Biochemist: How does a binder grip a helical surface where methionine and isoleucine lie among lysine, arginine and glutamate? That is the problem posed by this TIGR02436 family protein from Dialister.

The target is: MDTNQTVAKKSKQFAIHVMKLVEHLRKNKRPYFIIDQVGRSGTSIGANVMEAEHAITQKEFLQKMYIAYKESNETLYWLELLFESGYVAPEGYQRLYTECNEIEKMLSAITKTMAEKIKRSGAL

The starting minibinder is: MLKVFEELGEWKFAKKLLIELGYTEEEAHEKVSKVFKGYENAIKWASENASDPNFEEKFDKKVKKADKKLDKMLAYLKKKVKKLRKKKGLN

Backbone model:
Amino acid sequence: MDTNQTVAKKSKQFAIHVMKLVEHLRKNKRPYFIIDQVGRSGTSIGANVMEAEHAITQKEFLQKMYIAYKESNETLYWLELLFESGYVAPEGYQRLYTECNEIEKMLSAITKTMAEKIKRSGAL
Amino acid sequence: MLKVFEELGEWKFAKKLLIELGYTEEEAHEKVSKVFKGYENAIKWASENASDPNFEEKFDKKVKKADKKLDKMLAYLKKKVKKLRKKKGLN
Repeated sequence: MDTNQTVAKKSKQFAIHVMKLVEHLRKNKRPYFIIDQVGRSGTSIGANVMEAEHAITQKEFLQKMYIAYKESNETLYWLELLFESGYVAPEGYQRLYTECNEIEKMLSAITKTMAEKIKRSGAL
Repeated sequence: MLKVFEELGEWKFAKKLLIELGYTEEEAHEKVSKVFKGYENAIKWASENASDPNFEEKFDKKVKKADKKLDKMLAYLKKKVKKLRKKKGLN
């Protein structure tokens, strides 16, 4: 299995779930600011993974994966805030948080591994 | 296998040494790929074990194991090439 294709698939699937979350929040007239923030960060994960898949250089690949990683951590924060503010039910929160956390761990592993391999390759 | 691994200096260096030892391009690619599989497997493990309470420690151990395998391969290949060059009167 191609690990990069796996994170691309998972992050796209997650983005679709974020769009459903945004629709739900809008229907319940939750504050525009947090809807905009979680929508942006949650869908940006997969967008940056896709850009990384088409990167020309190792540096560009790492940069895009690192951005996706940062967006995933921001999204976890917004999900916690939504839940603690009472805007998302516990069951929906748990599913979204678990899904995002899996993606965050994959991106953490990819960025950490690639950064170290690039560093070691420079020492040759 | 992540395509970007093939562009890493360590990948290219290992492959170059194998070719100098007489392996074909395809054989060299396969041998290097097998060693780099450890890194891919570590990343795959990460996706499957995101909730592990010891995630960071276990992930680091898997990467270190892959590093050891790569280090052993590089050391072995360097030694073999050095002997080959000396046998041919090269430095």

Structural biologist: It has to cover nonpolar side chains while accommodating the charges around them. Every structure and binding effect I describe is computed, not measured.

Biochemist: What happens with glutamate in place of the binder's Asp67?

Structural biologist: It is predicted to be neutral, so aspartate stays. The longer side chain loses salt bridges to target Lys117 and Arg120 and approaches the like-charged Glu116. New contacts from binder Met1 to target Asp2 and Asn4 may compensate.

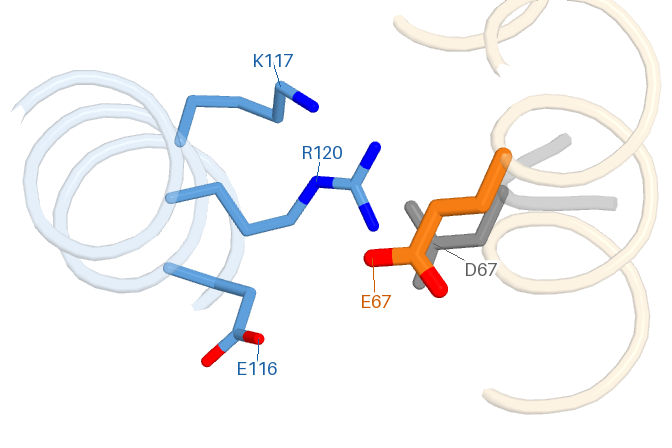
Glutamate in place of Asp67 near target Glu116, Lys117 and Arg120, with the old side chain gray, the new orange and target residues blue. The close-ups each come from a single predicted structure, whose polar contacts are dashed; the text counts only contacts that most of the models share.

Biochemist: And tryptophan in place of Leu8, with leucine in place of Ala46?

Structural biologist: Predicted affinity decreases sharply. Leu8, in a loop, nestles against target Gln58, Lys117 and Ile118, while Ala46 grazes target Lys105 and Ala109. Either larger residue might crowd the interface, but this mutant cannot be placed reliably.

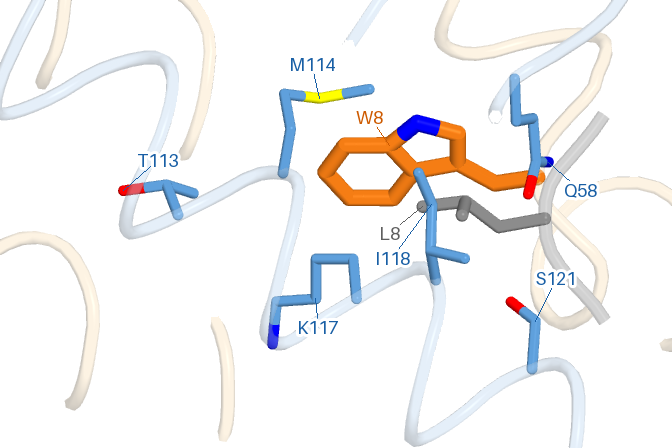
Tryptophan in place of Leu8, near target Gln58, Lys117 and Ile118.

Biochemist: Phenylalanine in place of Tyr39?

Structural biologist: Predicted affinity hardly changes. The ring, on helix 3, still rests on target Thr113 and Lys117, so the lost hydrogen bond to that lysine seems dispensable.

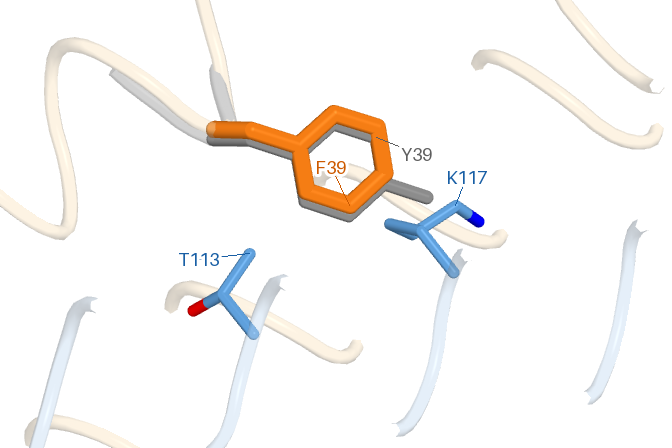
Phenylalanine in place of Tyr39, beside target Thr113 and Lys117.

Biochemist: What about tyrosine in place of Glu10, with alanine in place of Asp67?

Structural biologist: Together they are predicted to impair binding severely. Both acids pair with target Arg120, and Asp67 also with target Lys117. Stripping those charges may be costly, though no trustworthy complex emerges to separate the effects.

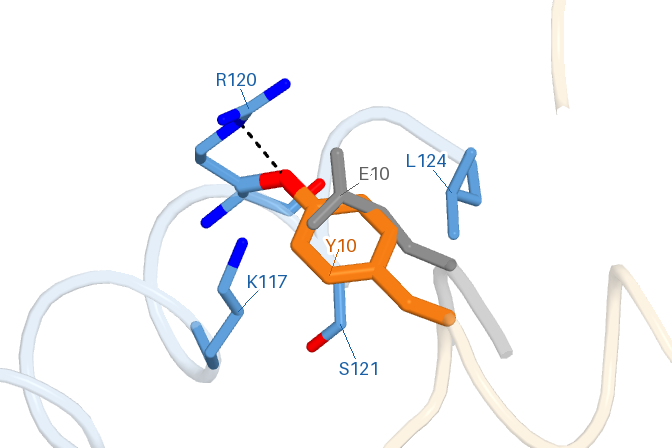
Tyrosine in place of Glu10, near target Arg120, Ser121 and Leu124.

Biochemist: Methionine in place of Val4?

Structural biologist: This is expected to leave affinity about the same. Either helix 1 side chain touches target Phe61 and Met114, and an added backbone hydrogen bond to target Gln58 brings no evident benefit. The starting sequence remains the best design so far.

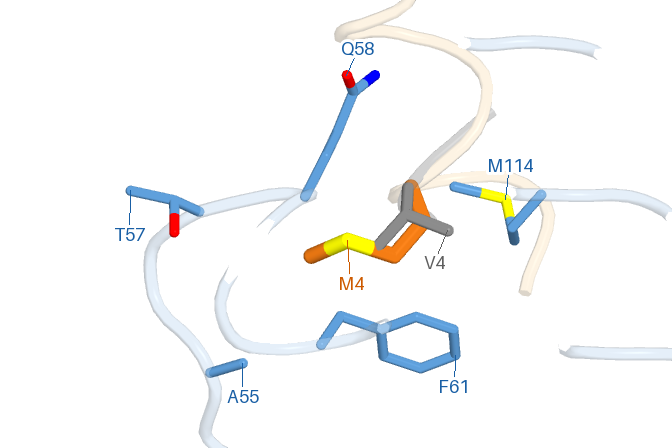
Methionine in place of Val4, near target Gln58, Phe61 and Met114.

Biochemist: Tyrosine in place of Phe59?

Structural biologist: That mutant is predicted to bind more tightly and becomes the best design so far. The ring, on helix 4, stays against target Ala109, while the new hydroxyl hydrogen-bonds to that residue's backbone and to target Thr113. It probably helps by satisfying polar groups without sacrificing packing.

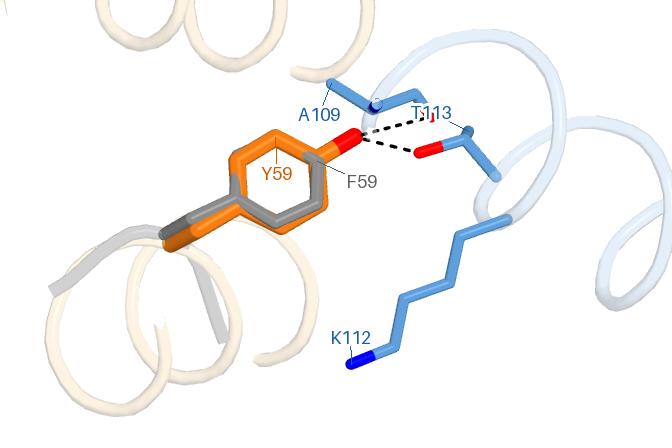
Tyrosine in place of Phe59, beside target Ala109 and Thr113.

Biochemist: From there, histidine in place of Tyr59, with glutamate in place of Asp67?

Structural biologist: The pair is expected to reduce affinity. Histidine touches target Ala109 but makes neither hydrogen bond, and glutamate again forfeits the salt bridges. Since glutamate alone looks neutral in the starting design, histidine is the likelier cause.

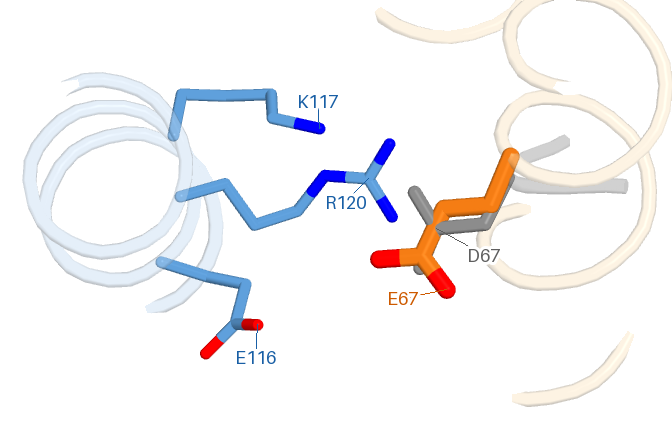
Glutamate in place of Asp67, near target Glu116, Lys117 and Arg120.

Biochemist: Tyrosine in place of Ala50?

Structural biologist: It is predicted to be strongly deleterious. This loop alanine sits against target Glu102 and Lys105, and tyrosine keeps both while adding target Asn101. Those contacts don't explain the loss, though the loop may accommodate bulk poorly.

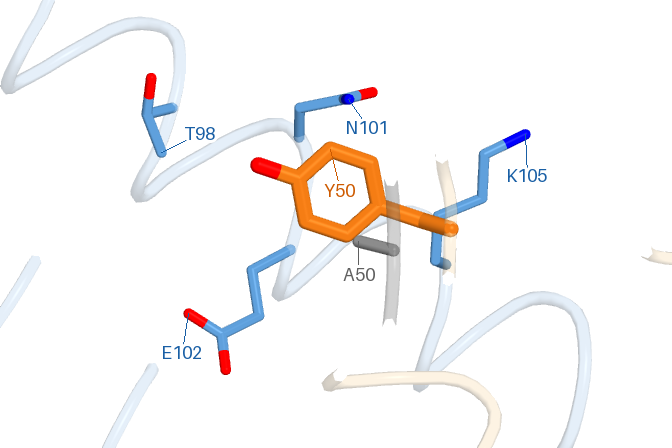
Tyrosine in place of Ala50, near target Asn101, Glu102 and Lys105.

Biochemist: How about glutamate in place of Ala50, with aspartate in place of Phe55?

Structural biologist: Predicted affinity decreases greatly, and the binder's placement becomes uncertain. Glutamate could repel target Glu102, while aspartate removes a ring lying against target Lys105. Either might be responsible.

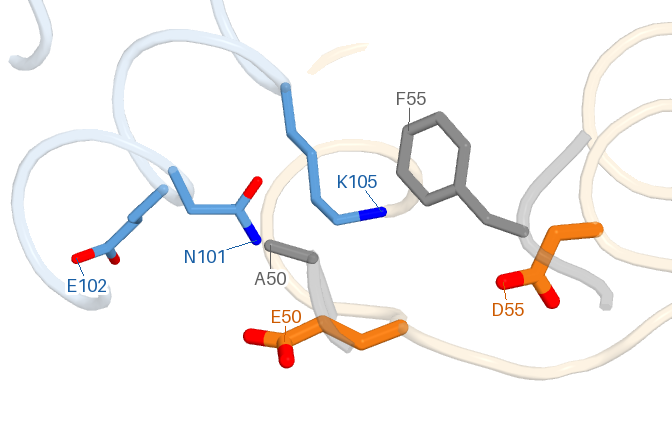
Glutamate in place of Ala50 and aspartate in place of Phe55, near target Glu102 and Lys105.

Biochemist: Asparagine in place of Glu40?

Structural biologist: The mutation is predicted to be neutral and is not kept. Glu40, on helix 3, only brushes target Asp2 and Thr3. Asparagine hydrogen-bonds to that threonine, perhaps merely replacing a bond to water.

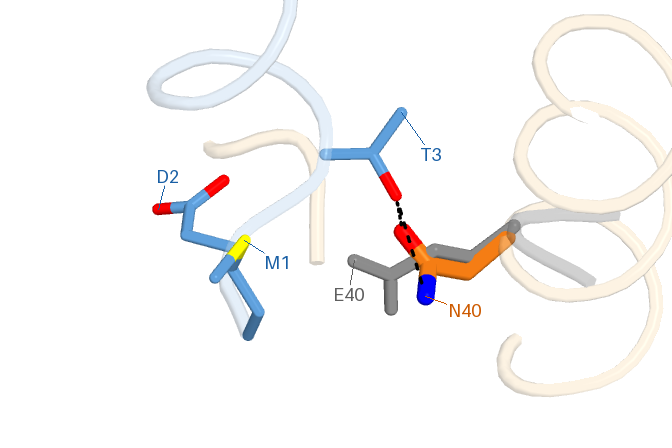
Asparagine in place of Glu40, near target Asp2 and Thr3.

Biochemist: And asparagine in place of Glu40 together with glutamine in place of Ala50?

Structural biologist: This mutant is predicted to bind more weakly. Asn40 has no lasting partner here, and Gln50 retains target Glu102 but loses target Lys105. With asparagine neutral alone, suspicion falls on enlarging position 50.

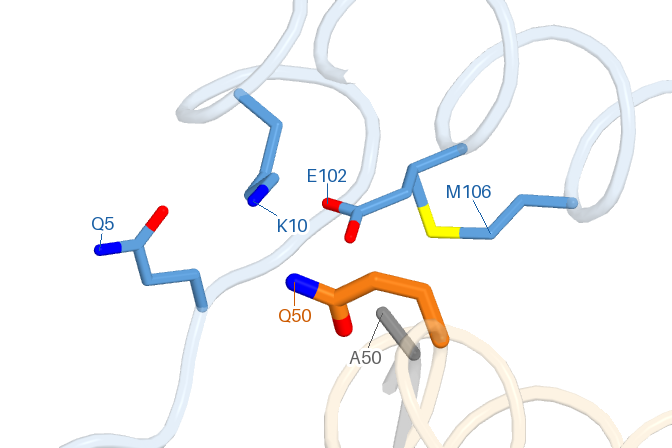
Glutamine in place of Ala50 near target Glu102 and Met106, with the old binder superimposed on the new pose.

Biochemist: Glutamine in place of Tyr39?

Structural biologist: That is expected to reduce affinity greatly. Glutamine still touches target Lys117 but loses the hydrogen bond and the packing on target Thr113. Binder Asp67 also loses its salt bridge to target Arg120. Because phenylalanine is tolerated, the ring appears to be what matters.

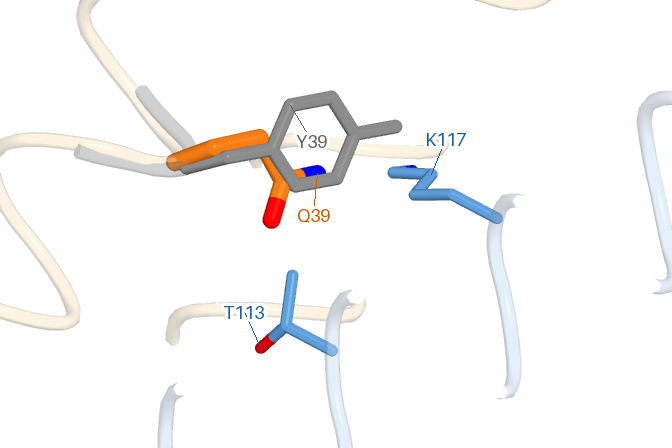
Glutamine in place of Tyr39, beside target Thr113 and Lys117.

Biochemist: Glutamine in place of Glu40?

Structural biologist: Predicted binding is essentially unchanged, so glutamate stays. Glutamine merely skims target Met1 and Asp2, again suggesting that this side chain is peripheral.

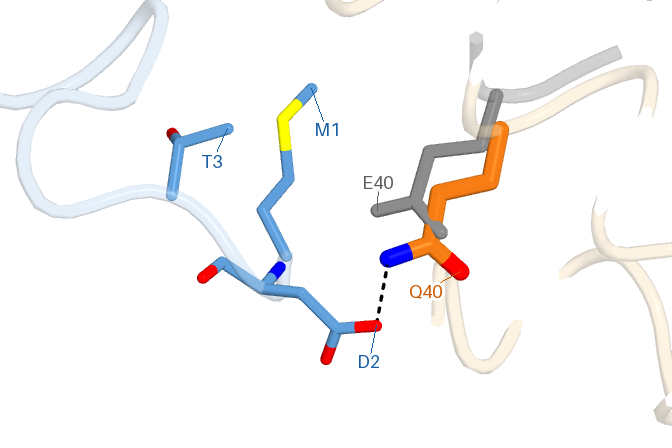
Glutamine in place of Glu40, near target Met1, Asp2 and Thr3.

Biochemist: Phenylalanine in place of Ile43?

Structural biologist: It is expected to enhance affinity greatly, and joins Tyr59 in the best design so far. Isoleucine, on helix 3, meets target Thr3, Ala109 and Ile110. Phenylalanine gives up the alanine but reaches target Thr113 and Met114, plausibly covering this largely nonpolar patch more fully. Neighbors adjust too, with binder Ser47 leaving target Met106 for Thr6 and a backbone hydrogen bond with Lys10.

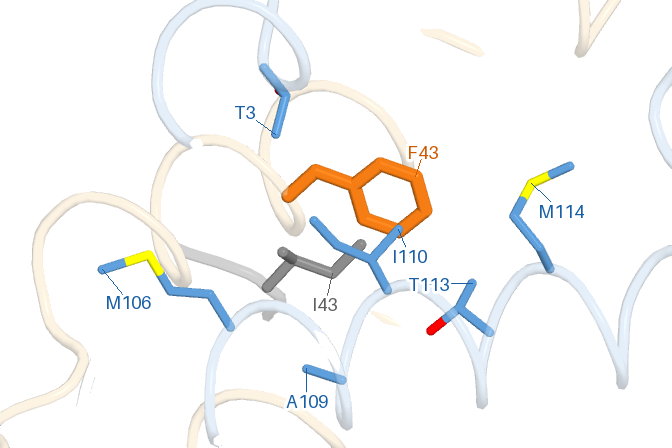
Phenylalanine in place of Ile43, among target Thr3, Ile110, Thr113 and Met114.

Biochemist: Phenylalanine in place of Glu56, with asparagine in place of Asp67?

Structural biologist: Predicted affinity increases, and both helix 4 mutations are carried forward. Glu56 has no stable partner, whereas phenylalanine lies against target Lys105 and Ser108, probably using the lysine's hydrocarbon stem. Asn67 trades the salt bridges for a hydrogen bond to target Lys117 and packing on Arg120. Neither mutation can be credited alone.

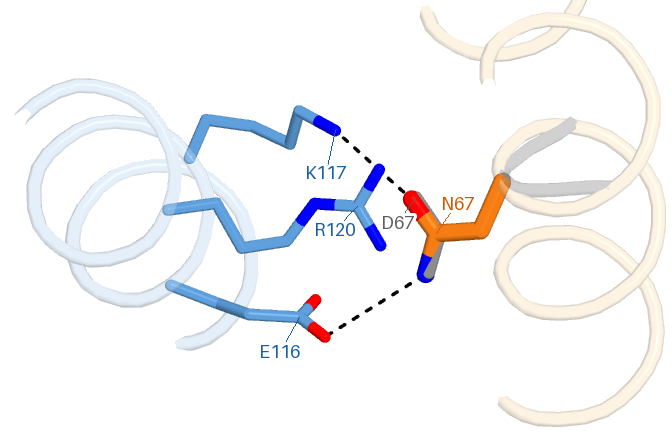
Asparagine in place of Asp67, near target Glu116, Lys117 and Arg120.

Biochemist: Glutamine in place of Tyr59?

Structural biologist: It is predicted to impair binding. Contact with target Ala109 survives, but the hydrogen bonds to its backbone and to target Thr113 vanish. Like histidine, glutamine presumably cannot put a polar group where tyrosine holds its hydroxyl.

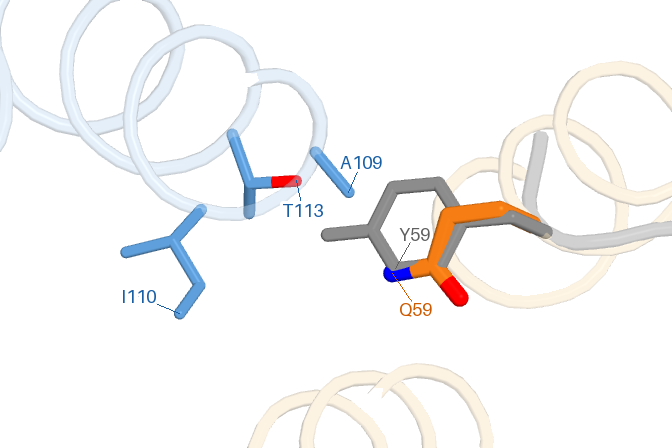
Glutamine in place of Tyr59, near target Ala109 and Thr113.

Biochemist: Valine in place of Leu8, with glutamine in place of Leu70?

Structural biologist: This mutant is predicted to bind far more weakly. The shorter valine keeps target Gln58 but loses Lys117 and Ile118, and binder Gly9 and Glu10 lose their backbone hydrogen bonds to target Ser121. Gln70 gains a hydrogen bond to target Lys117, which Leu70 scarcely reaches. A loosened loop is a plausible cause, but the two mutations are not separated.

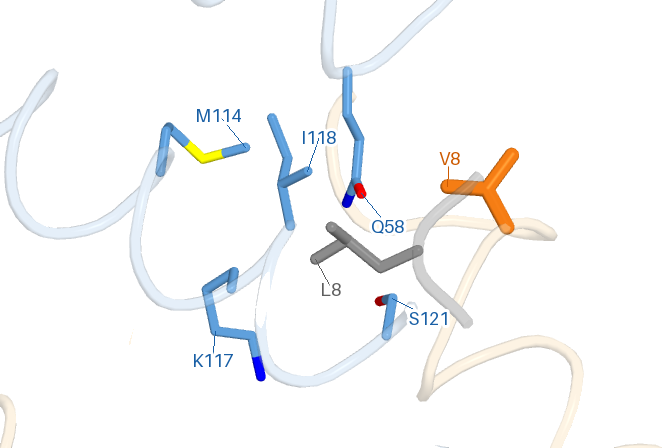
Valine in place of Leu8, near target Gln58, Lys117, Ile118 and Ser121.

Biochemist: Which design comes out best overall?

Structural biologist: The one carrying Phe43, Phe56, Tyr59 and Asn67, which is predicted to bind far more tightly than the start, with a confidently modelled interface.

Its sequence is: MLKVFEELGEWKFAKKLLIELGYTEEEAHEKVSKVFKGYENAFKWASENASDPNFFEKYDKKVKKANKKLDKMLAYLKKKVKKLRKKKGLN

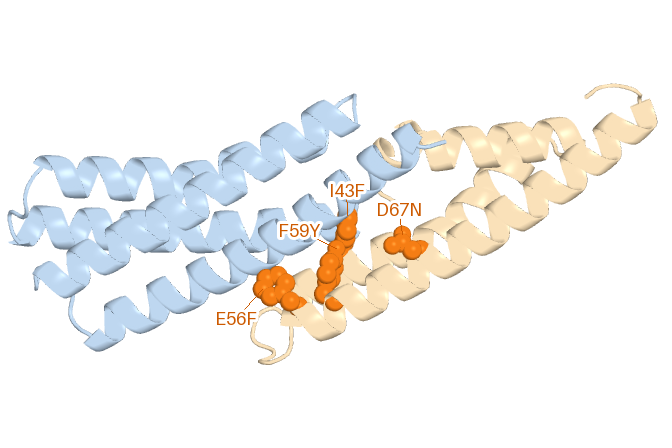
The final complex, with the target pale blue, the binder pale orange and side chains that differ from the start as orange spheres.

Biochemist: So what does this target want from a binder?

Structural biologist: The predictions favor aromatic rings along the target helix from Lys105 to Lys117. On the binder, that means phenylalanine at 43 for the nonpolar patch, tyrosine at 59 for packing plus hydrogen bonds, and either ring at 39. Phe56 and Asn67 are favored as a pair. Binder Glu10, Asp60 and Asp71 supply salt bridges to the target's basic residues, while Leu8 and Phe55 seem worth keeping, though that evidence comes from double mutants.

Binder positions 4 and 40 tolerate the substitutions tried, without predicted gain. The predictions argue against enlarging Ala50, replacing the rings at 39 or 59 with glutamine, or putting tyrosine at 10 together with alanine at 67.